# Mutating an antibody against a Rhizobium toxin

The surface this antibody covers on its target, a toxin from Rhizobium, is mostly helical, with aromatic and charged side chains lying close together. Nearby loops and strands complete the patch. Every structure and outcome described here is computed, and none is measured.

Target sequence: MSVKSRSCKLLPKARQDLEAIWRYTFETWSLQQANTYYSELIGCFPELAAGTARGRKVSGIKPDYLALACGSHFIIYKGDAQTLTIIRILHRRMNIAAHL

Starting heavy and light variable domains: VH: EVQLQESGPGLVKPSQSLSLTCTVTGYSFTSDDILNWLRQLPGNKLEWMGYIIYSGSTLYNPSLKRRISITRDTSKNQFFLQLNSVTTEDTATYYCARKTVINNKIKQYWGQGTSVTVSS VL: DIQMTQTTSSLSASLGDRVTISCRASQDIVGYLNWYQQKPDGTVKLLIYYSSKLLSGVPSRFSGSGSGTDYSLTISNLDQDDIATYFCQQLGGTSRTFGGGTKLEIK

The predicted pose of the binder on its target:
């Protein structure tokens, strides 16, 4: 039995979130740690697209938005039958509704 | 021992450019280096100006973005600040600072600072 | 732009005391905050990064805490070497803004 993966799109703000996370990690720790953590975050996208990982609903945001914990961040996404859309990547300590 | 030293003119006339050099001794630049310029304005006000990394990529404080340029010369272990169109509000003590990783430990080094006065 | 406020500009204490220096951000910075020490001679050192992590070589009597918008630096068992001005810096936004500093003096 195979799981059919959806295509994955990153909104511009989600790309900006990834770049900022990489930059902060590099500024604070190291190049190796920044690259490793970046890879961990983007490694969650195929799992969401394939349905092998599933986020949870979050109160106070649009009902079709889900949040998956990945590392120190939530991946905020939505999807239909064919496309997974990454909306934001927010620190787990943030108020998600306030930053959408 | 790693040391940073700022150098450049202590007096600059308004509307001219301020140019400073930071010389790093005791260690060569690596891909982990983040090379910062900062300044301390009157009233103890610290301001981060920007940085350059080993690849040459920069990040600037938005308040200075139109006037600032940071460059580096990895072969000389130097990096440079240019601030254009200075006014008396640019009078400050200027610091260079290096954040890096040595033996898997985070290290940060600051120069002693150099005083720059902008005056006619 | 994220503003950083250190409402106490000057603090006097005795050797051996425990003091707390406060820093407030204009918005949630999720622990993206550093603490610096500037000695009277102008020498600057990073003490604490990511709000609570001690840089190697910094005495354990320094500690950082806080979340959201409210952060603090605590110095236990004050020593003569702790005479300095202490600055917080936010790294949650692109401006990397510092607080106004808190000068610590020993009575």
């Amino acid at each position: 039995m195979s799981v059919k993966s959806r295509s994955c799109k990153l909104l511009p703000k989600a790309r900006q979130d990834l770049e900022a996370i990489w930059r902060y990690t590099f500024e604070t720790w190291s190049l190796q740690q920044a690259n490793t953590y970046y890879s961990e975050l983007i490694g969650c996208f195929p799992e969401l697209a394939a349905g092998t990982a599933r986020g949870r609903k979050v109160s106070g945001i649009k009902p079709d938005y889900l949040a998956l914990a990945c590392g120190s961040h939530f991946i905020i996404y939505k999807g239909d039958a064919q496309t997974l859309t990454i909306i934001r990547i927010l620190h787990r300590r943030m108020n998600i509704a306030a930053h959408l | 021992e790693v040391q940073l030293q700022e150098s450049g003119p202590g007096l600059v006339k308004p509307s001219q450019s301020l140019s400073l050099t930071c010389t790093v001794t005791g260690y060569s630049f690596t891909s982990d280096d983040i090379l910062n310029w900062l300044r301390q304005l009157p009233g103890n006000k610290l301001e981060w100006m920007g940085y350059i990394i080993y690849s040459g990529s920069t990040l600037y404080n938005p308040s200075l973005k139109r006037r600032i340029s940071i460059t580096r010369d990895t072969s000389k272990n130097q990096f440079f600040l240019q601030l254009n169109s200075v006014t008396t509000e640019d009078t400050a003590t200027y610091y260079c600072a290096r954040k890096t990783v040595i033996n898997n430990k985070i290290k940060q080094y600051w120069g002693q600072g150099t005083s720059v006065t902008v005056s006619s | 732009d994220i503003q950083m406020t250190q409402t106490t500009s000057s603090l006097s204490a005795s050797l051996g005391d425990r003091v707390t220096i406060s820093c407030r951000a204009s918005q949630d910075i999720v622990g993206y905050l550093n603490w610096y020490q500037q000695k009277p001679d102008g020498t600057v050192k990073l003490l604490i990064y990511y709000s609570s992590k001690l840089l190697s070589g910094v005495p354990s009597r320094f500690s950082g805490s806080g979340s959201g918008t409210d952060y603090s630096l605590t110095i236990s068992n004050l020593d003569q070497d702790d005479i300095a001005t202490y600055f917080c810096q936010q790294l949650g936004g692109t401006s990397r803004t510092f607080g106004g500093g808190t000068k610590l003096e020993i009575k």

The prefixes H: and L: mark the antibody's heavy and light chains, and residues without a prefix belong to the target. Numbering runs sequentially along each chain and follows no antibody scheme. Each design is made from, and compared with, the parent: the best design so far.

## Tryptophan in place of H:Asp32, isoleucine in place of L:Arg96

Would you expect these mutations to loosen the binder's predicted hold on the target?

Result: Yes, it loosens greatly, and the parent stays. In the parent, H:Asp32 in CDR-H1 hydrogen bonds to the backbone of Leu31, and L:Arg96 in CDR-L3 forms a salt bridge with Glu27. The mutant has no reliable placement on the target. Isoleucine cannot pair with a charge, and tryptophan may be too bulky, but the two effects cannot be separated.

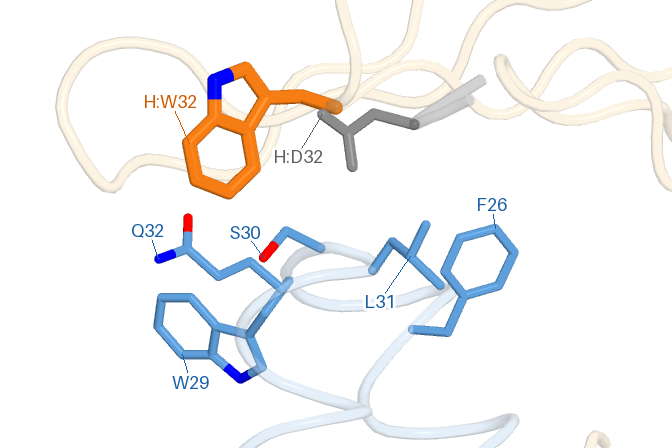
Tryptophan in place of H:Asp32 near Phe26, Trp29, Ser30, Leu31 and Gln32, with the old side chain gray, the new one orange and the target's residues blue. Dashes in these pictures mark polar contacts in a single prediction; some don't hold up in repeat predictions, and the text doesn't count them.

## Asparagine in place of H:Asp32, phenylalanine in place of H:Tyr51

With these mutations, would you predict a stronger or weaker binder?

Result: Neither; it is predicted to be comparable, so the parent stays. H:Asn32 gives up the bond to Leu31 and rests against Ser30. In CDR-H2, H:Tyr51 both touches and hydrogen bonds to Glu27, whereas phenylalanine, lacking the hydroxyl, simply lies against Phe26 and Glu27. The antibody shifts, gaining light-chain hydrogen bonds to Tyr24 and contact with Ala20, while losing contacts at Arg23 and His91. These changes may offset one another.

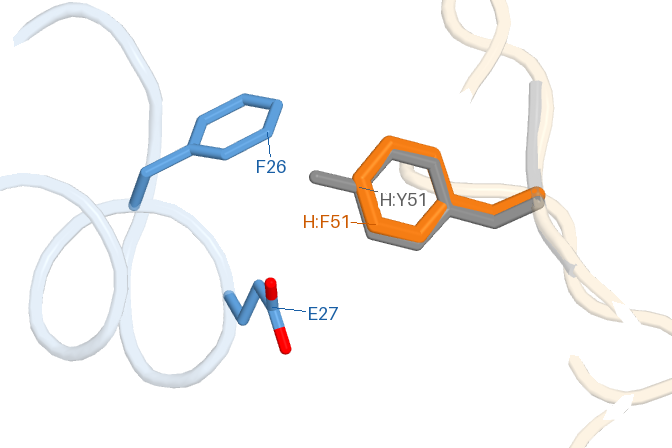
Phenylalanine in place of H:Tyr51 near Phe26 and Glu27, with the old binder laid onto the new pose.

## Leucine in place of H:Val101

In the computational model, does this mutation tighten or loosen the complex?

Result: Neither; the modelled complex is about as tight, and the parent is kept. This CDR-H3 residue moves from Ser30 to Trp29, a reasonable partner for leucine. As the antibody repositions, L:Asn34 gains a hydrogen bond to Tyr24, but the bonds from H:Asp32 and H:Lys99 to the backbones of Leu31 and Phe26 disappear. It looks like an even trade.

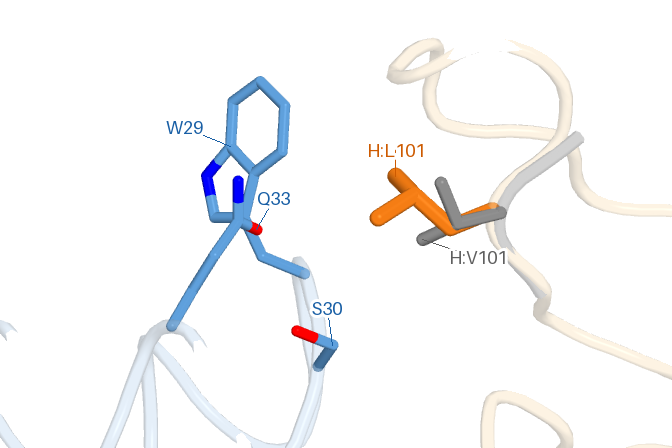
Leucine in place of H:Val101 near Trp29, Ser30 and Gln33, with the old binder overlaid on the new pose.

## Glycine in place of H:Tyr51

Would you expect glycine here to loosen the modelled grip?

Result: Yes, it loosens severely, and the mutation is dropped. Glycine removes both the ring that lies against Glu27 and the hydroxyl that bonds to it, and the model finds no convincing arrangement of the complex. Since a design with phenylalanine holds up, the ring is probably the greater loss. Glycine may also make CDR-H2 more flexible.

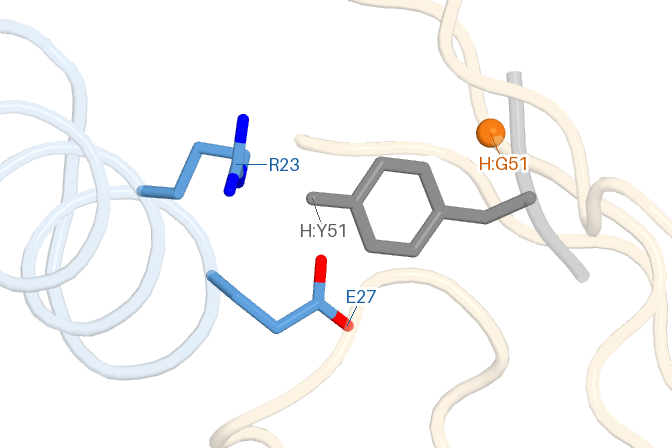
Glycine in place of H:Tyr51, beside Arg23 and Glu27.

## Glutamine in place of H:Asp32

If this mutation is made, is the predicted binder stronger or weaker?

Result: Neither; the prediction is much as before, and the parent remains. Glutamine keeps the hydrogen bond to the Leu31 backbone, although L:Tyr50 and L:Leu91 lose touch with Tyr24. A neutral amide can accept a hydrogen bond as aspartate does, so the negative charge appears unnecessary.

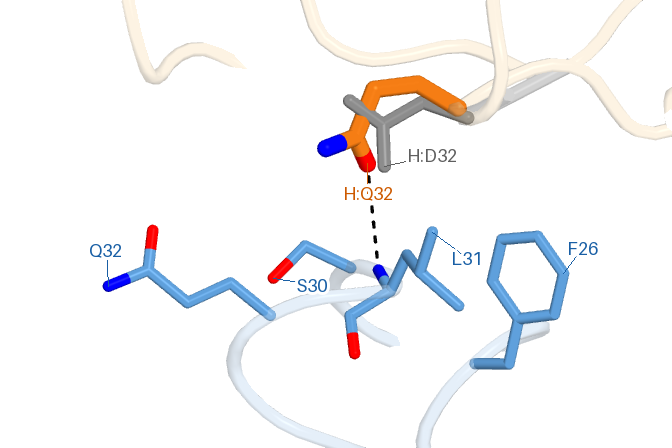
Glutamine in place of H:Asp32, with Phe26, Ser30, Leu31 and Gln32.

## Phenylalanine in place of H:Tyr51, asparagine in place of H:Val101

Does the model tighten or loosen the complex with this pair?

Result: It loosens the modelled complex, so neither mutation is kept. The parent's H:Tyr51 bonds to Glu27 and its H:Val101 rests on Ser30, while the mutant's position is too uncertain to read contacts from. Phenylalanine is tolerated earlier with a different partner, which casts suspicion on the polar asparagine, but the combination could equally be responsible.

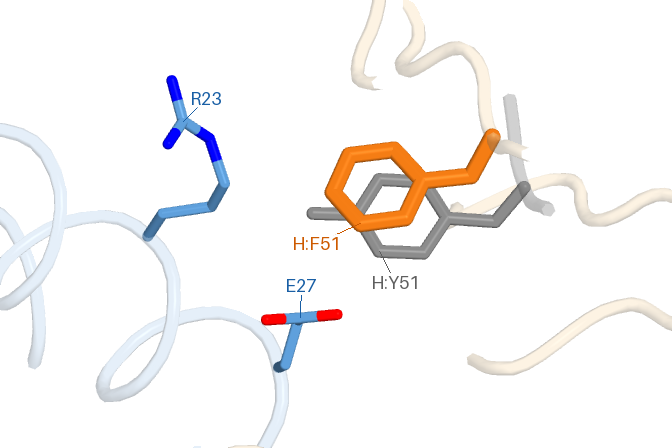
Phenylalanine in place of H:Tyr51, next to Arg23 and Glu27.

## Glutamine in place of H:Tyr51

Would you expect glutamine here to loosen the predicted hold?

Result: Yes, by a large margin, and the parent stays. Glutamine could in principle replace tyrosine's hydrogen bond to Glu27, yet no dependable binding arrangement emerges. Together with the glycine design, this suggests that the position needs a broad, rigid ring, which a flexible polar side chain cannot imitate.

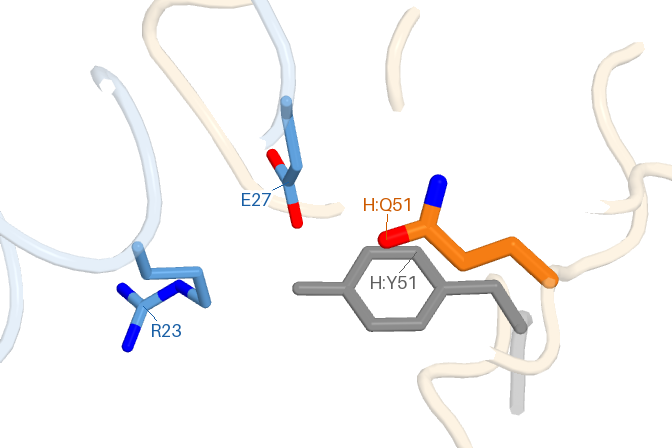
Glutamine in place of H:Tyr51, alongside Arg23 and Glu27.

## Arginine in place of L:Tyr32

With this mutation, would you call the modelled binder stronger or weaker?

Result: Stronger in the prediction, and this design becomes the parent. The CDR-L1 residue lies against Tyr24 both before and after. Arginine's long side chain can stretch along an aromatic ring, but its partner is unchanged, so the contacts do not explain the gain.

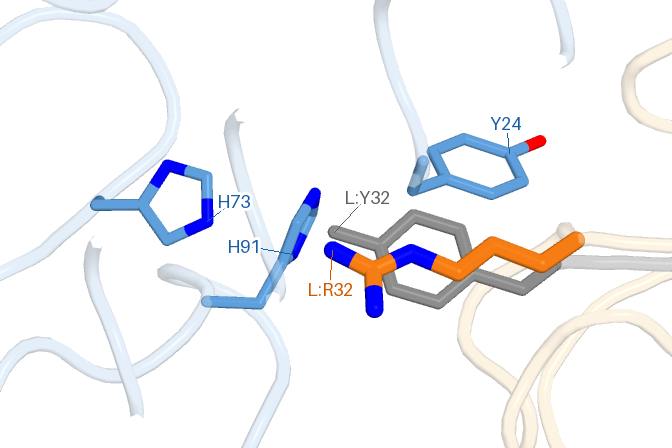
Arginine in place of L:Tyr32, with Tyr24, His73 and His91.

## Alanine in place of H:Ser31

In the model, does this mutation tighten or loosen the complex?

Result: Neither; the computed hold is essentially unchanged, and the parent with L:Arg32 stays. Serine and alanine alike only graze Phe26 and Leu31 from CDR-H1. The serine hydroxyl makes no bond to the target, so there is probably little to lose by removing it.

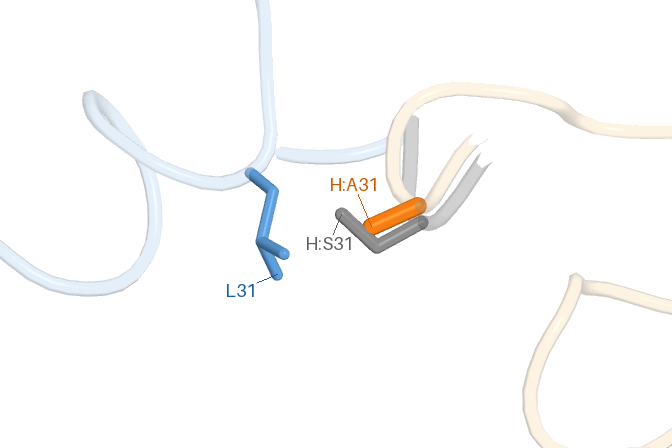
Alanine in place of H:Ser31, near Leu31.

## Glutamate in place of L:Arg32

Would you expect this charge reversal to loosen the modelled hold?

Result: No, the hold is about the same, and arginine is retained. Glutamate leans on Tyr24 just as arginine does. Because opposite charges fare alike, positive charge is unlikely to explain arginine's advantage over tyrosine. A slim, flexible side chain may simply fit better here than a ring.

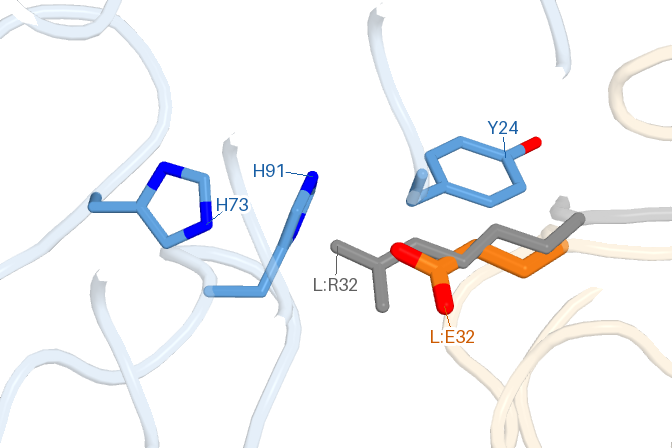
Glutamate in place of L:Arg32, with Tyr24, His73 and His91.

## Leucine in place of H:Ile53

If this mutation is made, would you predict a stronger or weaker binder?

Result: Stronger, according to the model, and it becomes the new parent. Isoleucine at this CDR-H2 position touches Phe26, while leucine reaches Trp22 as well. Nearby, H:Ser57 gains a hydrogen bond to Arg23. Leucine branches farther from the backbone, which plausibly lets it cover more of this aromatic patch.

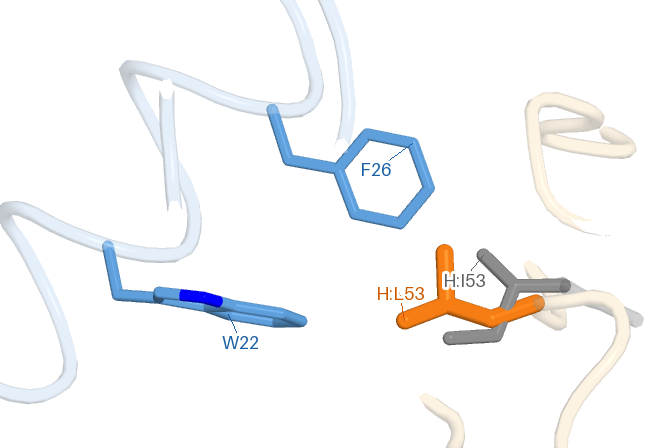
Leucine in place of H:Ile53, beside Trp22 and Phe26.

## Aspartate in place of L:Gly31

Does this mutation tighten or loosen the computed complex?

Result: Neither; the model rates it much the same, and glycine stays. From CDR-L1, glycine only brushes Tyr24 and Arg93, whereas aspartate forms a salt bridge with Arg93. Charged groups must shed water to pair up, and that cost may cancel the benefit.

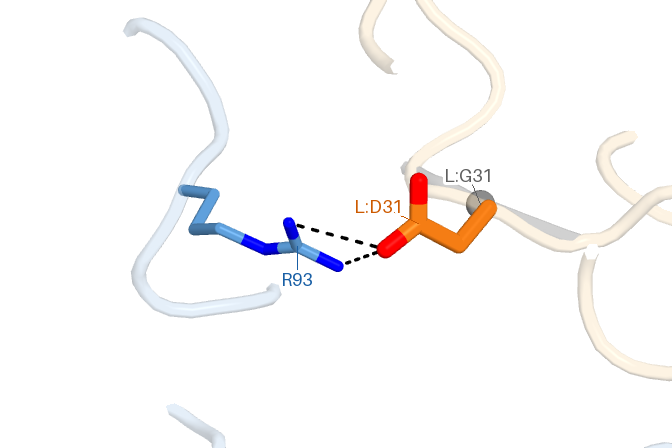
Aspartate in place of L:Gly31, near Arg93.

## Arginine in place of H:Lys99

Would you expect this mutation to loosen the predicted grip?

Result: Yes, it loosens, and lysine is kept. H:Lys99 in CDR-H3 hydrogen bonds to the backbones of Phe26 and Trp29 and lies against Glu27. Arginine bonds to the backbones of Phe26 and Glu27 instead, and L:Tyr49 loses contact with Trp29. Lysine's compact tip probably fits among these backbone oxygens better than arginine's wide, flat one.

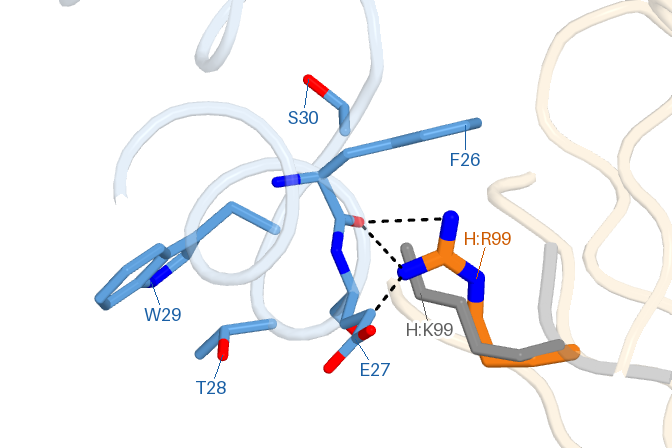
Arginine in place of H:Lys99, with the stretch from Phe26 to Ser30.

## Arginine in place of H:Lys99, serine in place of L:Gly31

With these made together, is the predicted binder stronger or weaker?

Result: Weaker in the model, so the parent stands. L:Ser31 adds a hydrogen bond to Arg93, L:Tyr50 gains contact with Thr28, and this time arginine keeps lysine's packing against Glu27. However, the bond to the Trp29 backbone is again missing, as is the contact between L:Tyr49 and Trp29. Both arginine designs share these losses, which points to Trp29 as the likely trouble spot.

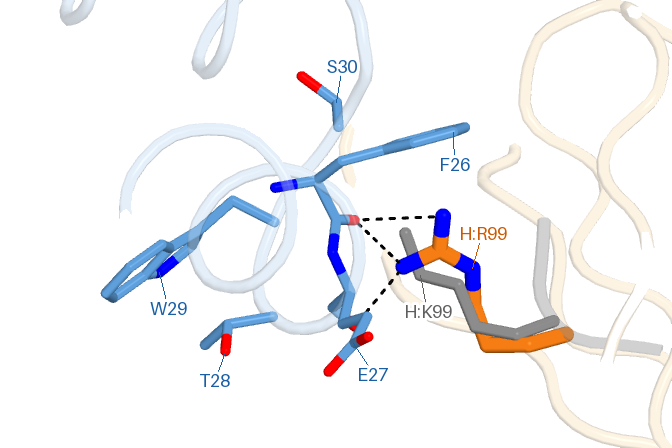
Arginine in place of H:Lys99, shown against Phe26, Glu27, Thr28, Trp29 and Ser30.

## Lysine in place of L:Tyr49, valine in place of L:Tyr50

In the computational model, do these mutations tighten or loosen the complex?

Result: They tighten the modelled complex, and both pass into the new parent. The framework residue L:Tyr49 lies against Thr28 and Trp29, while its replacement hydrogen bonds to the Thr28 backbone. In CDR-L2, L:Tyr50 touches Tyr24 and Trp29, while valine touches only Trp29. The new bond may help, as may having less bulk around Trp29, but neither mutation can be credited alone.

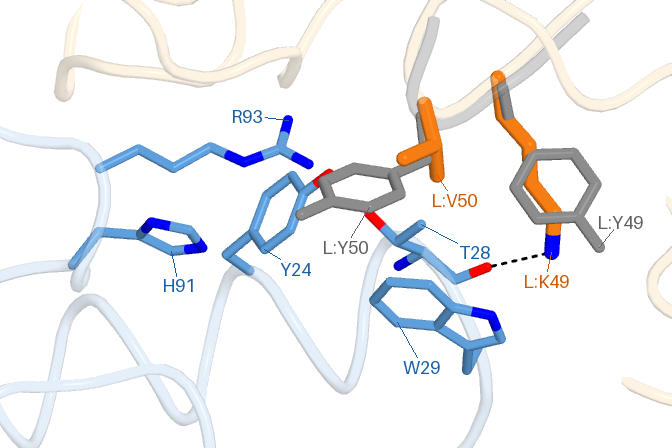
Lysine in place of L:Tyr49 and valine in place of L:Tyr50, with Tyr24, Thr28, Trp29, His91 and Arg93.

## Phenylalanine in place of H:Leu59, isoleucine in place of L:Val30

Would you expect these larger side chains to loosen the modelled hold?

Result: No, it hardly changes, and the parent is kept. H:Phe59 in CDR-H2 rests on Arg23 as leucine does. L:Ile30 in CDR-L1 keeps valine's contacts with His91 and Met94, but meets Arg93 through a backbone hydrogen bond in place of packing. H:Tyr51 gains packing against Arg23, while H:Ser57 loses its bond there. The extra bulk seems to rearrange contacts without net benefit.

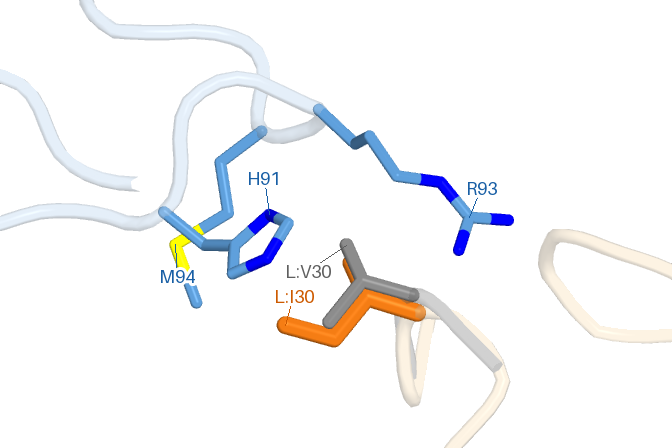
Isoleucine in place of L:Val30, near His91, Arg93 and Met94.

## Phenylalanine in place of H:Leu53

If this mutation is made, would you predict a stronger or weaker binder?

Result: Neither; predicted binding is comparable, and leucine stays. Phenylalanine covers Trp22 and Phe26 as leucine does, but H:Tyr51 and H:Ser57 lose their hydrogen bonds to Arg23. Reaching both aromatic residues may be what matters most here.

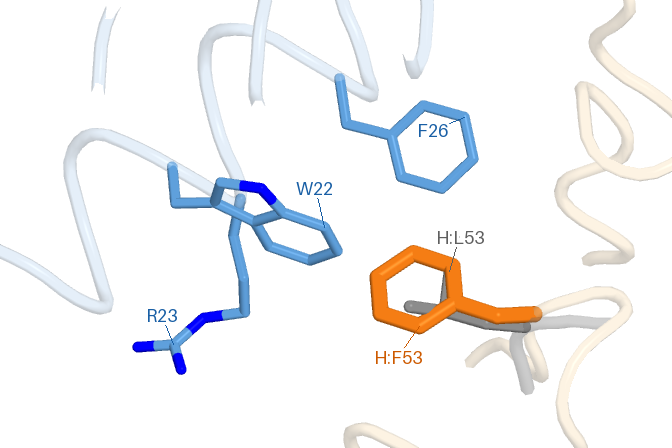
Phenylalanine in place of H:Leu53, with Trp22, Arg23 and Phe26.

## The final design

The best design carries H:Leu53, L:Arg32, L:Lys49 and L:Val50. It is predicted to bind far better than the starting antibody, and the model places it on the target with confidence.

Final sequences: VH: EVQLQESGPGLVKPSQSLSLTCTVTGYSFTSDDILNWLRQLPGNKLEWMGYILYSGSTLYNPSLKRRISITRDTSKNQFFLQLNSVTTEDTATYYCARKTVINNKIKQYWGQGTSVTVSS VL: DIQMTQTTSSLSASLGDRVTISCRASQDIVGRLNWYQQKPDGTVKLLIKVSSKLLSGVPSRFSGSGSGTDYSLTISNLDQDDIATYFCQQLGGTSRTFGGGTKLEIK

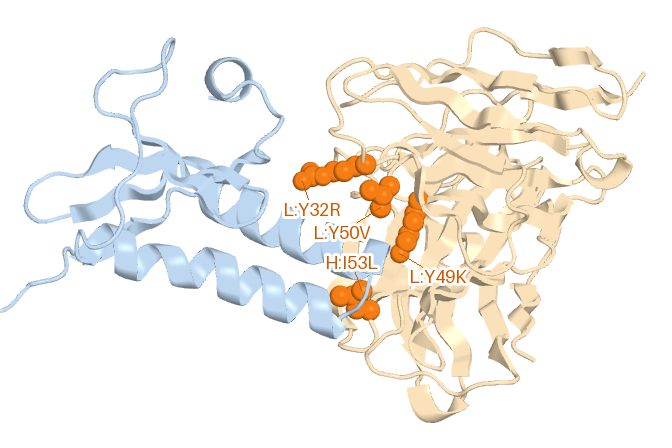
The whole final complex, with the target pale blue, the binder pale orange and the side chains that differ from the start as orange spheres.

## What this target wants from a binder

The predictions favor a binder centered on the stretch from Trp22 to Leu31. Around Glu27, they favor keeping the aromatic ring of H:Tyr51 and the backbone-binding tip of H:Lys99. The salt bridge from L:Arg96 also seems worth keeping, though it is never tested alone. Aspartate or glutamine at H:32 serves the Leu31 backbone.

For the target's aromatic residues, the model prefers leucine or phenylalanine at H:53 to span Trp22 and Phe26, and a flexible side chain of either charge at L:32 against Tyr24. Near Thr28 and Trp29, it favors L:Lys49 and L:Val50 as a pair over the original tyrosines.

The predictions argue against glycine or glutamine at H:51 and arginine at H:99. They also disfavor combining H:Trp32 with L:Ile96, or H:Phe51 with H:Asn101. Extra polar contacts to Arg93 bring no predicted gain in these designs, so a new bond alone is not enough reason to keep a mutation.